Changing a nanobody against the catalytic chain of ferredoxin-thioredoxin reductase

The target was the catalytic chain of ferredoxin-thioredoxin reductase, or a domain of it: MTSENQNKKLEAMKNFAEQYAKRTDTYFCSEPSVTAVVIQGLAQHKEELGAPLCPCRYYEDKEAEVKNTFWNCPCVPMRERKECHCMLFITPDNEFAGEKQEISWEDLQGVK

The starting binder was a nanobody: EVQLVESGGGLVQAGGSLRLSCVASGITDSYYAMAWYRQPPGNERDWVATILDGGTYYADSVKGRFTVSRDNAKNTLYLQMNSLEPEDTATYYCWDFFERIWGQGTLVTVSS

In silico complex, binder last:
Amino acid sequence: MTSENQNKKLEAMKNFAEQYAKRTDTYFCSEPSVTAVVIQGLAQHKEELGAPLCPCRYYEDKEAEVKNTFWNCPCVPMRERKECHCMLFITPDNEFAGEKQEISWEDLQGVK
Amino acid sequence: EVQLVESGGGLVQAGGSLRLSCVASGITDSYYAMAWYRQPPGNERDWVATILDGGTYYADSVKGRFTVSRDNAKNTLYLQMNSLEPEDTATYYCWDFFERIWGQGTLVTVSS
């Protein structure tokens, strides 16, 4: 019951990340745990805050940041400059970029 | 300019506890997503734990025994390691998502 609901929420963020990486010619990290935890964090923020606020930054007021939208994924730096501070979307010239734009369900669930 | 310095490693008997610290210098007020990795002797670096805004995540091998936390005022990441096993013997590294840097590592040796 709860695992089915968790899978649906997590699957939506997984699908978004995979589609966006392909659309922007960016890649997931060569270390799958980075990709997995960031997608999990986005799904958690979406559930708790109603928007996929970047999970990798400190915020004094998350509700204000959600309304501001600047750090809602894909954040303004990522949309404008392909600059992802979470290392979710990495340009291929970066040493941390892997070769994949997809993450296995096993890797994604293995960090919970 | 930004550096991560791990400390708190040492020799401990199986069943014991250690608390590792990772101090981020060169950063004045931001707290970022951070992680712990470890490299057992003669082996590749393995993911241990990650802290994001809104969540903590653990490898299966340490879940329930290790706790990652942070002190924003001190820009310090902690790893509380309980019920240590010889298999936890490794050099432990702190990693910062934003700066994309590693620390120099701190050695943990768990004797049987």

The site combined a helical surface, including the target's Val34, Val37 and His45, with two loops, one running from Cys54 to Tyr59 and the other from Cys84 to Met87. Residues are numbered sequentially along each chain, not by an antibody scheme. All structures and effects on binding were computed, not measured. Each round was compared with the best design so far, called the parent.

Round one made G54Y+Y57N+F98Y. In the binder's CDR2, Gly54 had grazed the target's Gln44 and His45, and Tyr57 had rested on its Val37, Gln40 and Val111. Phe98, in CDR3, had leaned on the target's His85. Predicted binding was greatly reduced, and no reliable complex emerged. A bulky ring at 54 may have crowded the helix, but the three changes could not be judged separately.

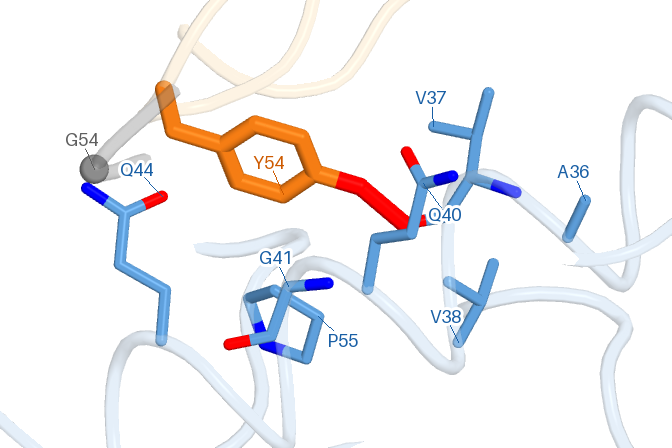
G54Y beside the target's Gln40, Gly41, Gln44 and Pro55, with the old side chain gray, the new one orange and target residues blue. These views use one predicted model apiece and draw its polar contacts as dashes; some don't hold up in repeat predictions, and the text doesn't count them.

Round two tried R100F in CDR3. The arginine had hydrogen-bonded to the backbone of the target's Cys84 while lying against its Met87 and Phe96. The change sharply reduced predicted binding and left the binder's placement uncertain. Phenylalanine cannot donate that hydrogen bond, so this spot probably called for a flexible chain with a polar tip.

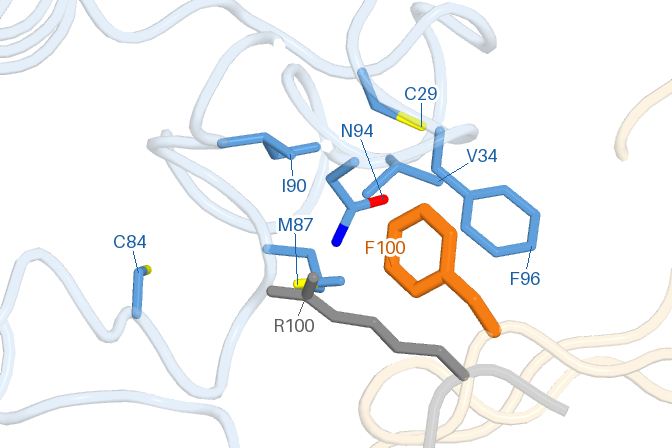
R100F with the target's Cys84, Met87, Asn94 and Phe96.

Round three combined Y57H+F97Y+R100Q. Besides the binder's Tyr57 on the helix and Arg100 by the target's Cys84, this replaced Phe97 of CDR3, which had nestled against the target's Val34, Val37, Val38 and Cys86. Predicted binding was much reduced, with no trustworthy arrangement of the chains. A hydroxyl among valines or a shorter reach at 100 could each have been costly.

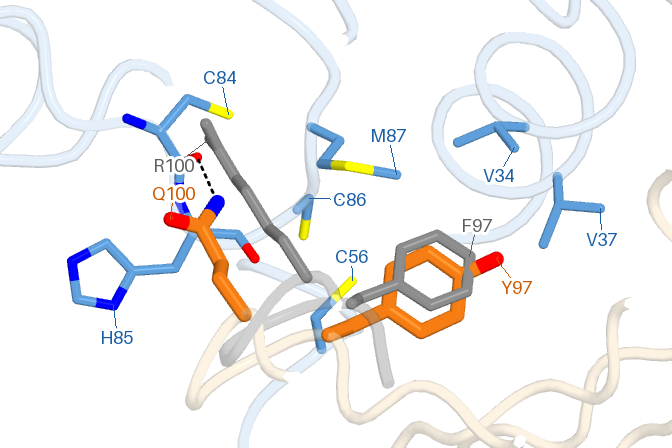
F97Y and R100Q with the target's Val34, Val37, Cys84, Cys86 and Met87.

Round four made F98L, replacing the CDR3 ring that lay on the target's His85. This reduced predicted binding. Leucine still touched the histidine, so the contacts offered no clear explanation, though a short, branched chain may have covered it less well.

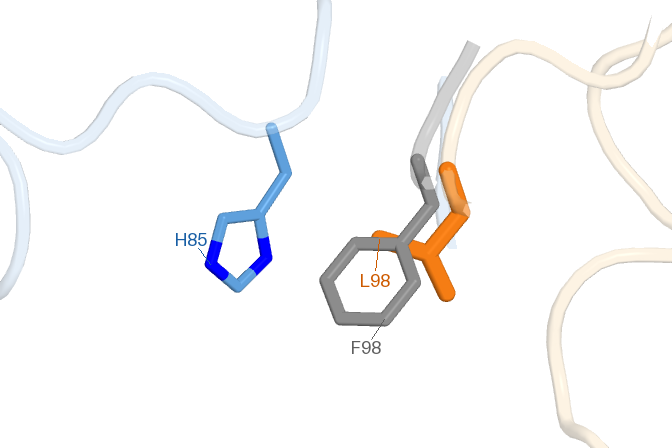
F98L next to the target's His85.

Round five turned to CDR1 with Y31M. The tyrosine had only brushed the target's Cys56, Arg57 and Tyr58. Predicted binding was reduced by a wide margin, and the binder had no dependable position. Such light contacts hardly accounted for it; perhaps the aromatic ring helped hold CDR1 in shape.

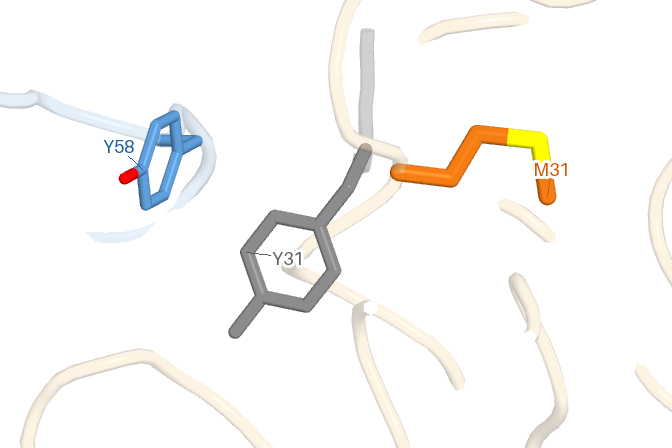
Y31M near the target's Tyr58.

In round six, L52W replaced a CDR2 leucine that had touched both the target's helical Val37 and its loop residue Pro55. The result was heavily reduced predicted binding, without a credible docked structure. The space between helix and loop was probably too tight for tryptophan.

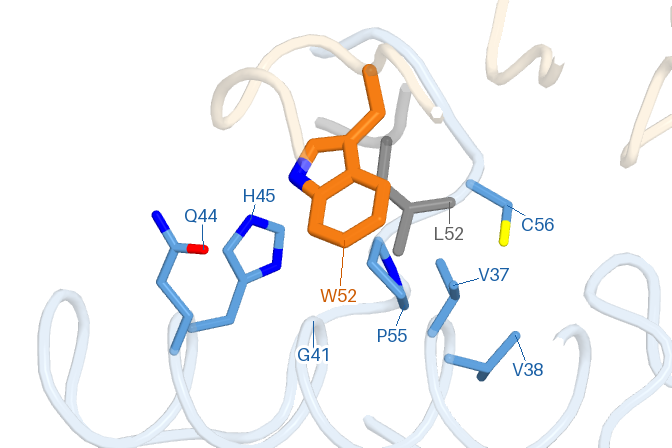
L52W among the target's Val37, Val38, Gly41 and Pro55.

Round seven tested F97H, at the CDR3 ring that sat on the target's three valines and Cys86. Predicted binding was reduced. Histidine made only glancing contact with the target's Val34, His85, Cys86 and Met87. A smaller, more polar ring was likely a poor match for the greasy valine patch.

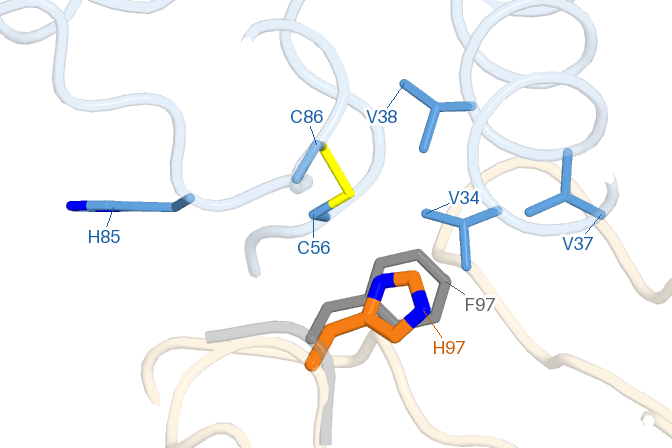
F97H with the target's Val34, Val37, Val38 and Cys86.

Round eight brought A33L+Y57R+F98Y. The binder's Ala33, in CDR1, had lain against the target's Cys56 and shared a backbone hydrogen bond with it, while Tyr57 and Phe98 had covered the target's Val37 and His85. Together the changes reduced predicted binding, and the binder shifted. Leu33 touched the target's Cys56 and Cys86 but lost the backbone bond. Arg57 kept the target's Val37 and reached its Gly110 and the backbone of Asp107, and Tyr98 stayed on His85. The binder's Asp29 gained a salt bridge to the target's Arg57, but framework Tyr37 and Trp47 gave up contacts. The new interactions apparently did not repay the disturbed ones.

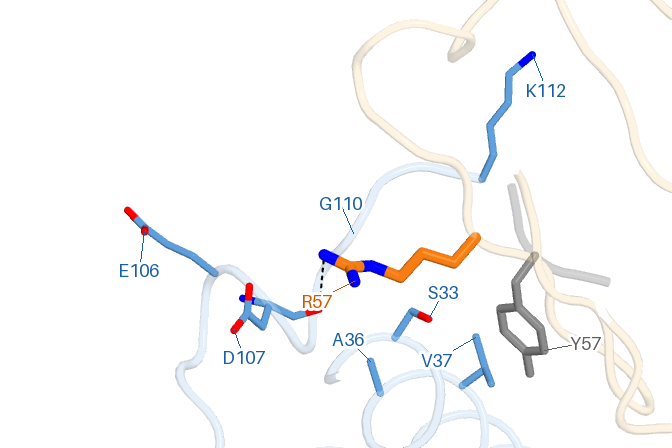
Y57R with the target's Val37, Asp107 and Gly110.

Round nine altered CDR2 with T50V+D53M+Y57Q. The binder's Thr50 and Tyr57 had both touched the target's Val37. Its Asp53 had formed a hydrogen bond with the target's His45, a salt bridge with Lys62 and a backbone bond with Pro55. Predicted binding was strongly reduced, and the complex could not be modelled with confidence. Losing polar bonds or aromatic cover of the helix might have been responsible, but no change was isolated.

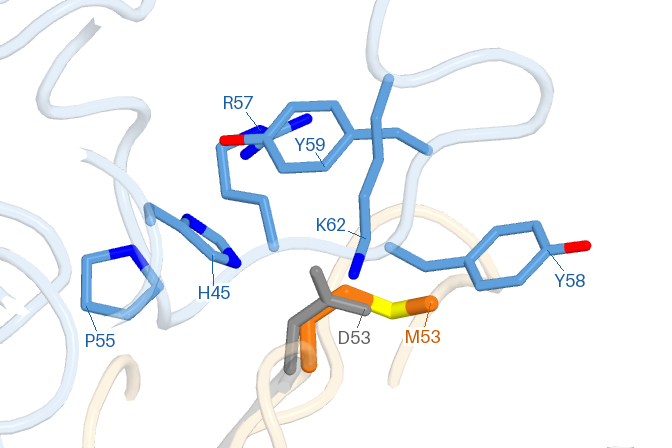
D53M with the target's His45, Pro55, Tyr59 and Lys62.

Round ten made F97L, again at the ring on the target's valine patch. Here too predicted binding was reduced. Leucine no longer met the valines and only skimmed the target's His85, Cys86 and Met87. Taken with the histidine result, this suggested that the patch needed phenylalanine's size and shape as well as its nonpolar character.

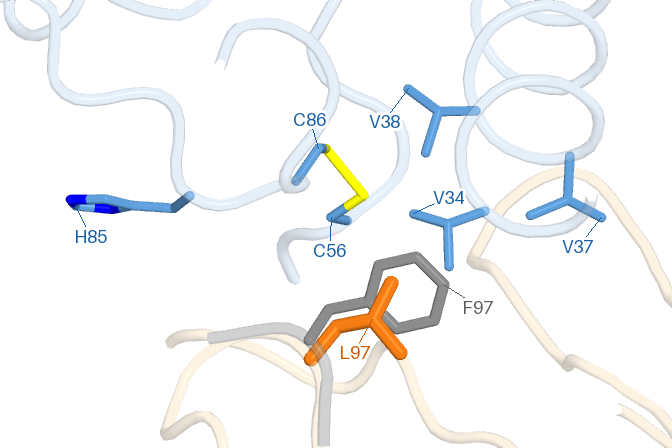
F97L with the target's Val34, Val37, Val38 and Cys86.

Round eleven tried F98R, at the ring resting on the target's His85. Predicted binding improved, and this design became the parent. Arginine kept the histidine contact, though it also brought a positive charge near the target's Arg57, so the contacts did not explain the gain. Its long chain and flat tip may have covered the histidine in a way leucine could not.

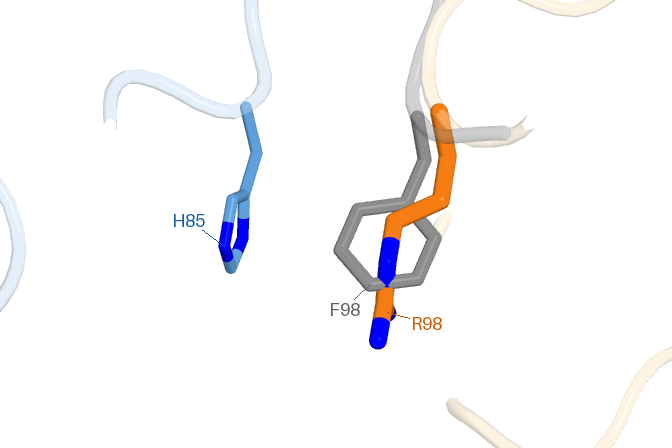
F98R next to the target's His85.

Round twelve added Y31W+D53I+G54A. In this parent, the binder's Tyr31 had touched the target's Cys56 and hydrogen-bonded to the backbone of its His85. The binder's Asp53 had held its bonds to the target's His45, Pro55 and Lys62, while Gly54 had scarcely reached the helix. The trio improved predicted binding and was carried forward with Arg98. Trp31 spread across the target's Cys56, Arg57, His85 and Cys86, bridging both loops. Ile53 gave up the salt bridge and the histidine bond, but kept the backbone bond to the target's Pro55 and lay against its Arg57, Tyr58, Tyr59 and Lys62. Ala54 fitted against the target's Gly41, His45 and Pro55, adding another backbone bond to the proline. Broader packing plausibly outweighed the lost polar bonds, though the credit belonged to the set.

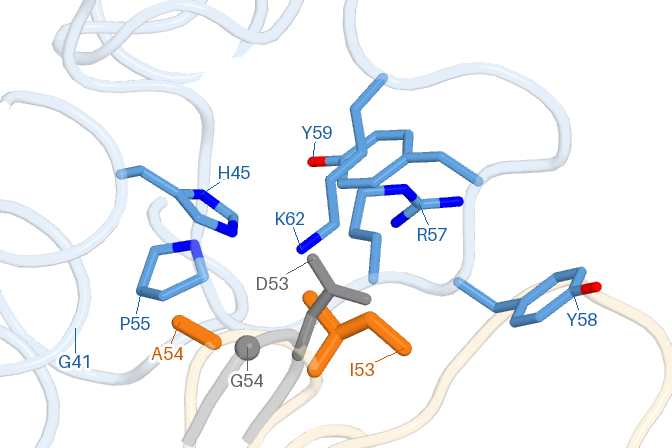
D53I and G54A with the target's Gly41, His45, Pro55, Tyr58, Tyr59 and Lys62.

Round thirteen made Y32N in CDR1. The tyrosine had lain on the target's Arg57 and Tyr58, its backbone bonded to Cys56. With asparagine, predicted binding was reduced. The backbone bond survived, but the side-chain packing vanished, and the binder's Trp31, Ile53 and Ala54 each lost an interaction. Although its Arg100 regained the bond to the target's Cys84, the ring at 32 seemed to have steadied both CDR1 and CDR2 on the target.

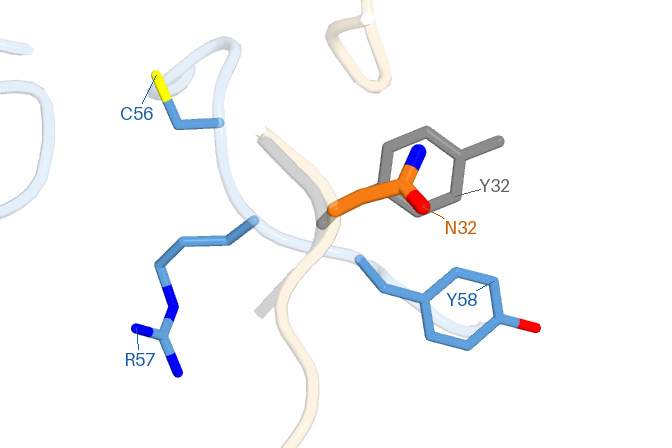
Y32N with the target's Cys56, Arg57 and Tyr58.

Round fourteen combined D29Y+A33W+R100F. The binder's Asp29 had been at the fringe of the target's Arg57, and Ala33 had sat snugly on its Cys56. The binder's Arg100 had lain on the target's Met87 and Phe96, in this parent bonding to Asn94. Predicted binding was severely reduced, and no convincing complex formed. R100F had already been damaging alone, and tryptophan at 33 may have added crowding.

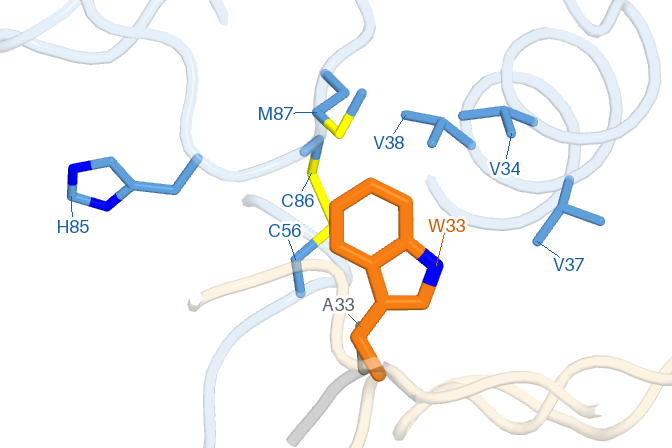
A33W with the target's Val34, Val38, Cys56 and Cys86.

Round fifteen tested F97E, where the parent's ring had covered the target's Val34 and Val37. This reduced predicted binding drastically, leaving the binder without a settled position. Burying a carboxylate against valines would strip it of water and offer no partner in return, which likely made it worse than histidine or leucine.

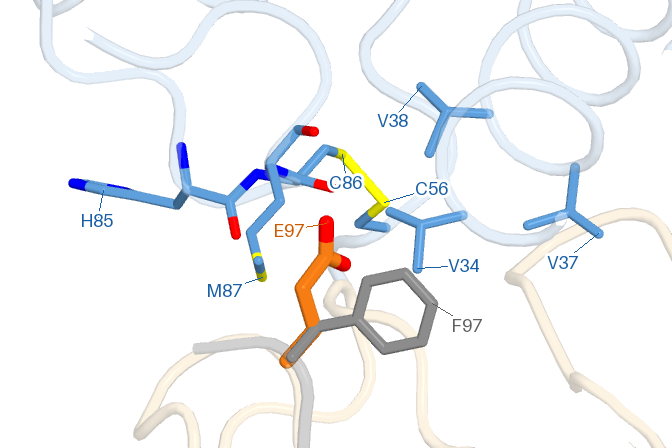
F97E laid onto the parent's pose, with the target's Val34, Val37 and Val38.

Round sixteen made Y57G+Y58G+R98A. In CDR2, the binder's Tyr57 had rested on the target's Val37 and Gln40, and its Tyr58 had lightly touched the target's Gly110 and Val111. Arg98 had covered the target's His85. Predicted binding was far reduced, and the docking became unreliable. Removing three large side chains presumably cost contact area, and adjacent glycines may have loosened CDR2.

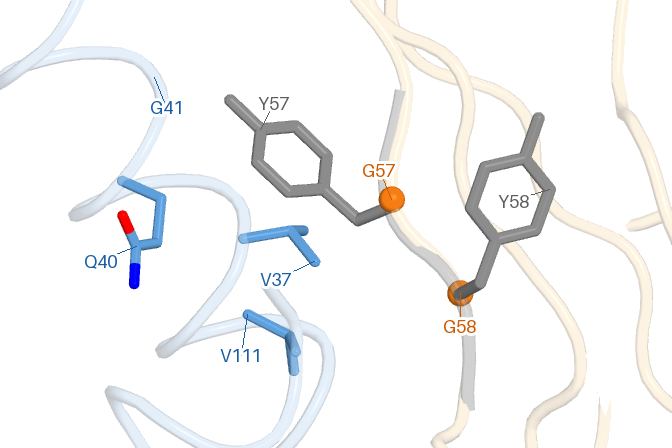
Y57G and Y58G laid onto the parent's pose, with the target's Val37, Gln40, Gly41 and Val111.

Round seventeen tried W31R+I53D+R98F, restoring two starting residues. The binder's Trp31 had spanned both target loops, Ile53 had lain along the one bearing Pro55, and Arg98 had touched the target's His85. A large reduction in predicted binding followed. Arg31 found no lasting contact. Asp53 recovered its bonds to the target's His45 and Lys62, and Phe98 sat on His85, but the binder's Ala54 let go of the target's Pro55. Losing the bridging ring was a plausible cause, although the two reversions may have shared the blame.

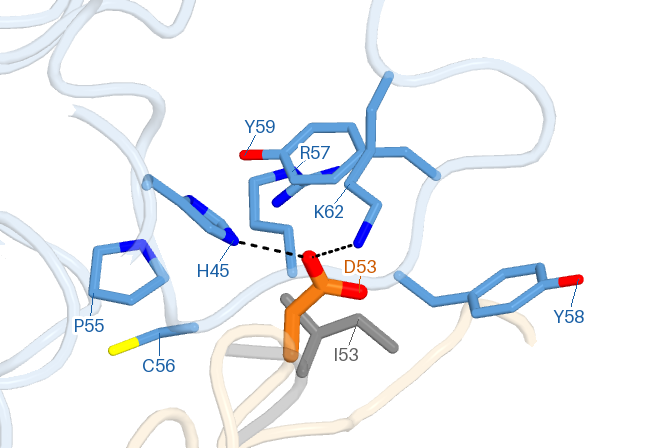
I53D with the target's His45, Pro55, Tyr59 and Lys62.

The best design was that of round twelve, carrying Y31W+D53I+G54A+F98R. Its modelled interface was confident, and its predicted binding was greatly improved over the start: EVQLVESGGGLVQAGGSLRLSCVASGITDSWYAMAWYRQPPGNERDWVATILIAGTYYADSVKGRFTVSRDNAKNTLYLQMNSLEPEDTATYYCWDFRERIWGQGTLVTVSS

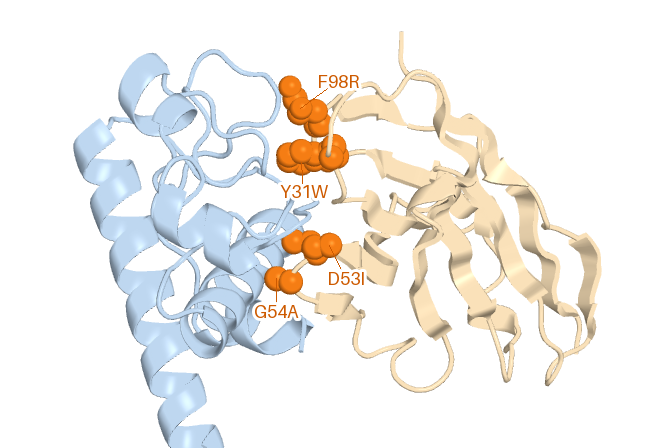
The whole final complex, with the target pale blue, the binder pale orange and the side chains that differ from the start as orange spheres.

On the target's helical surface, the predictions favored nonpolar cover: the binder's Phe97 on Val34 and Val37, with its Trp47, Thr50, Leu52 and Tyr57 also gathered around that second valine. Smaller, polar or charged replacements at 97 and tryptophan at 52 were disfavored. Every replacement of the binder's Tyr57 also fared worse, though always alongside other changes.

Along the target's loop from Pro55 to Tyr59, they favored backbone hydrogen bonds reinforced by close packing. That meant aromatic rings at binder positions 31 and 32, alanine at 33, and isoleucine at 53 with alanine at 54, the last two supported only as a set with Trp31. Bulky residues at 33 or 54 appeared only in combinations that reduced predicted binding.

Around the target's His85 and Met87, they favored arginines at binder positions 98 and 100, long chains that can pack and still present a polar tip, while leucine at 98 and phenylalanine at 100 were choices to avoid. Overall, the predictions favored a binder that covered the valines, held the loop's backbone and added bulk only where there was room.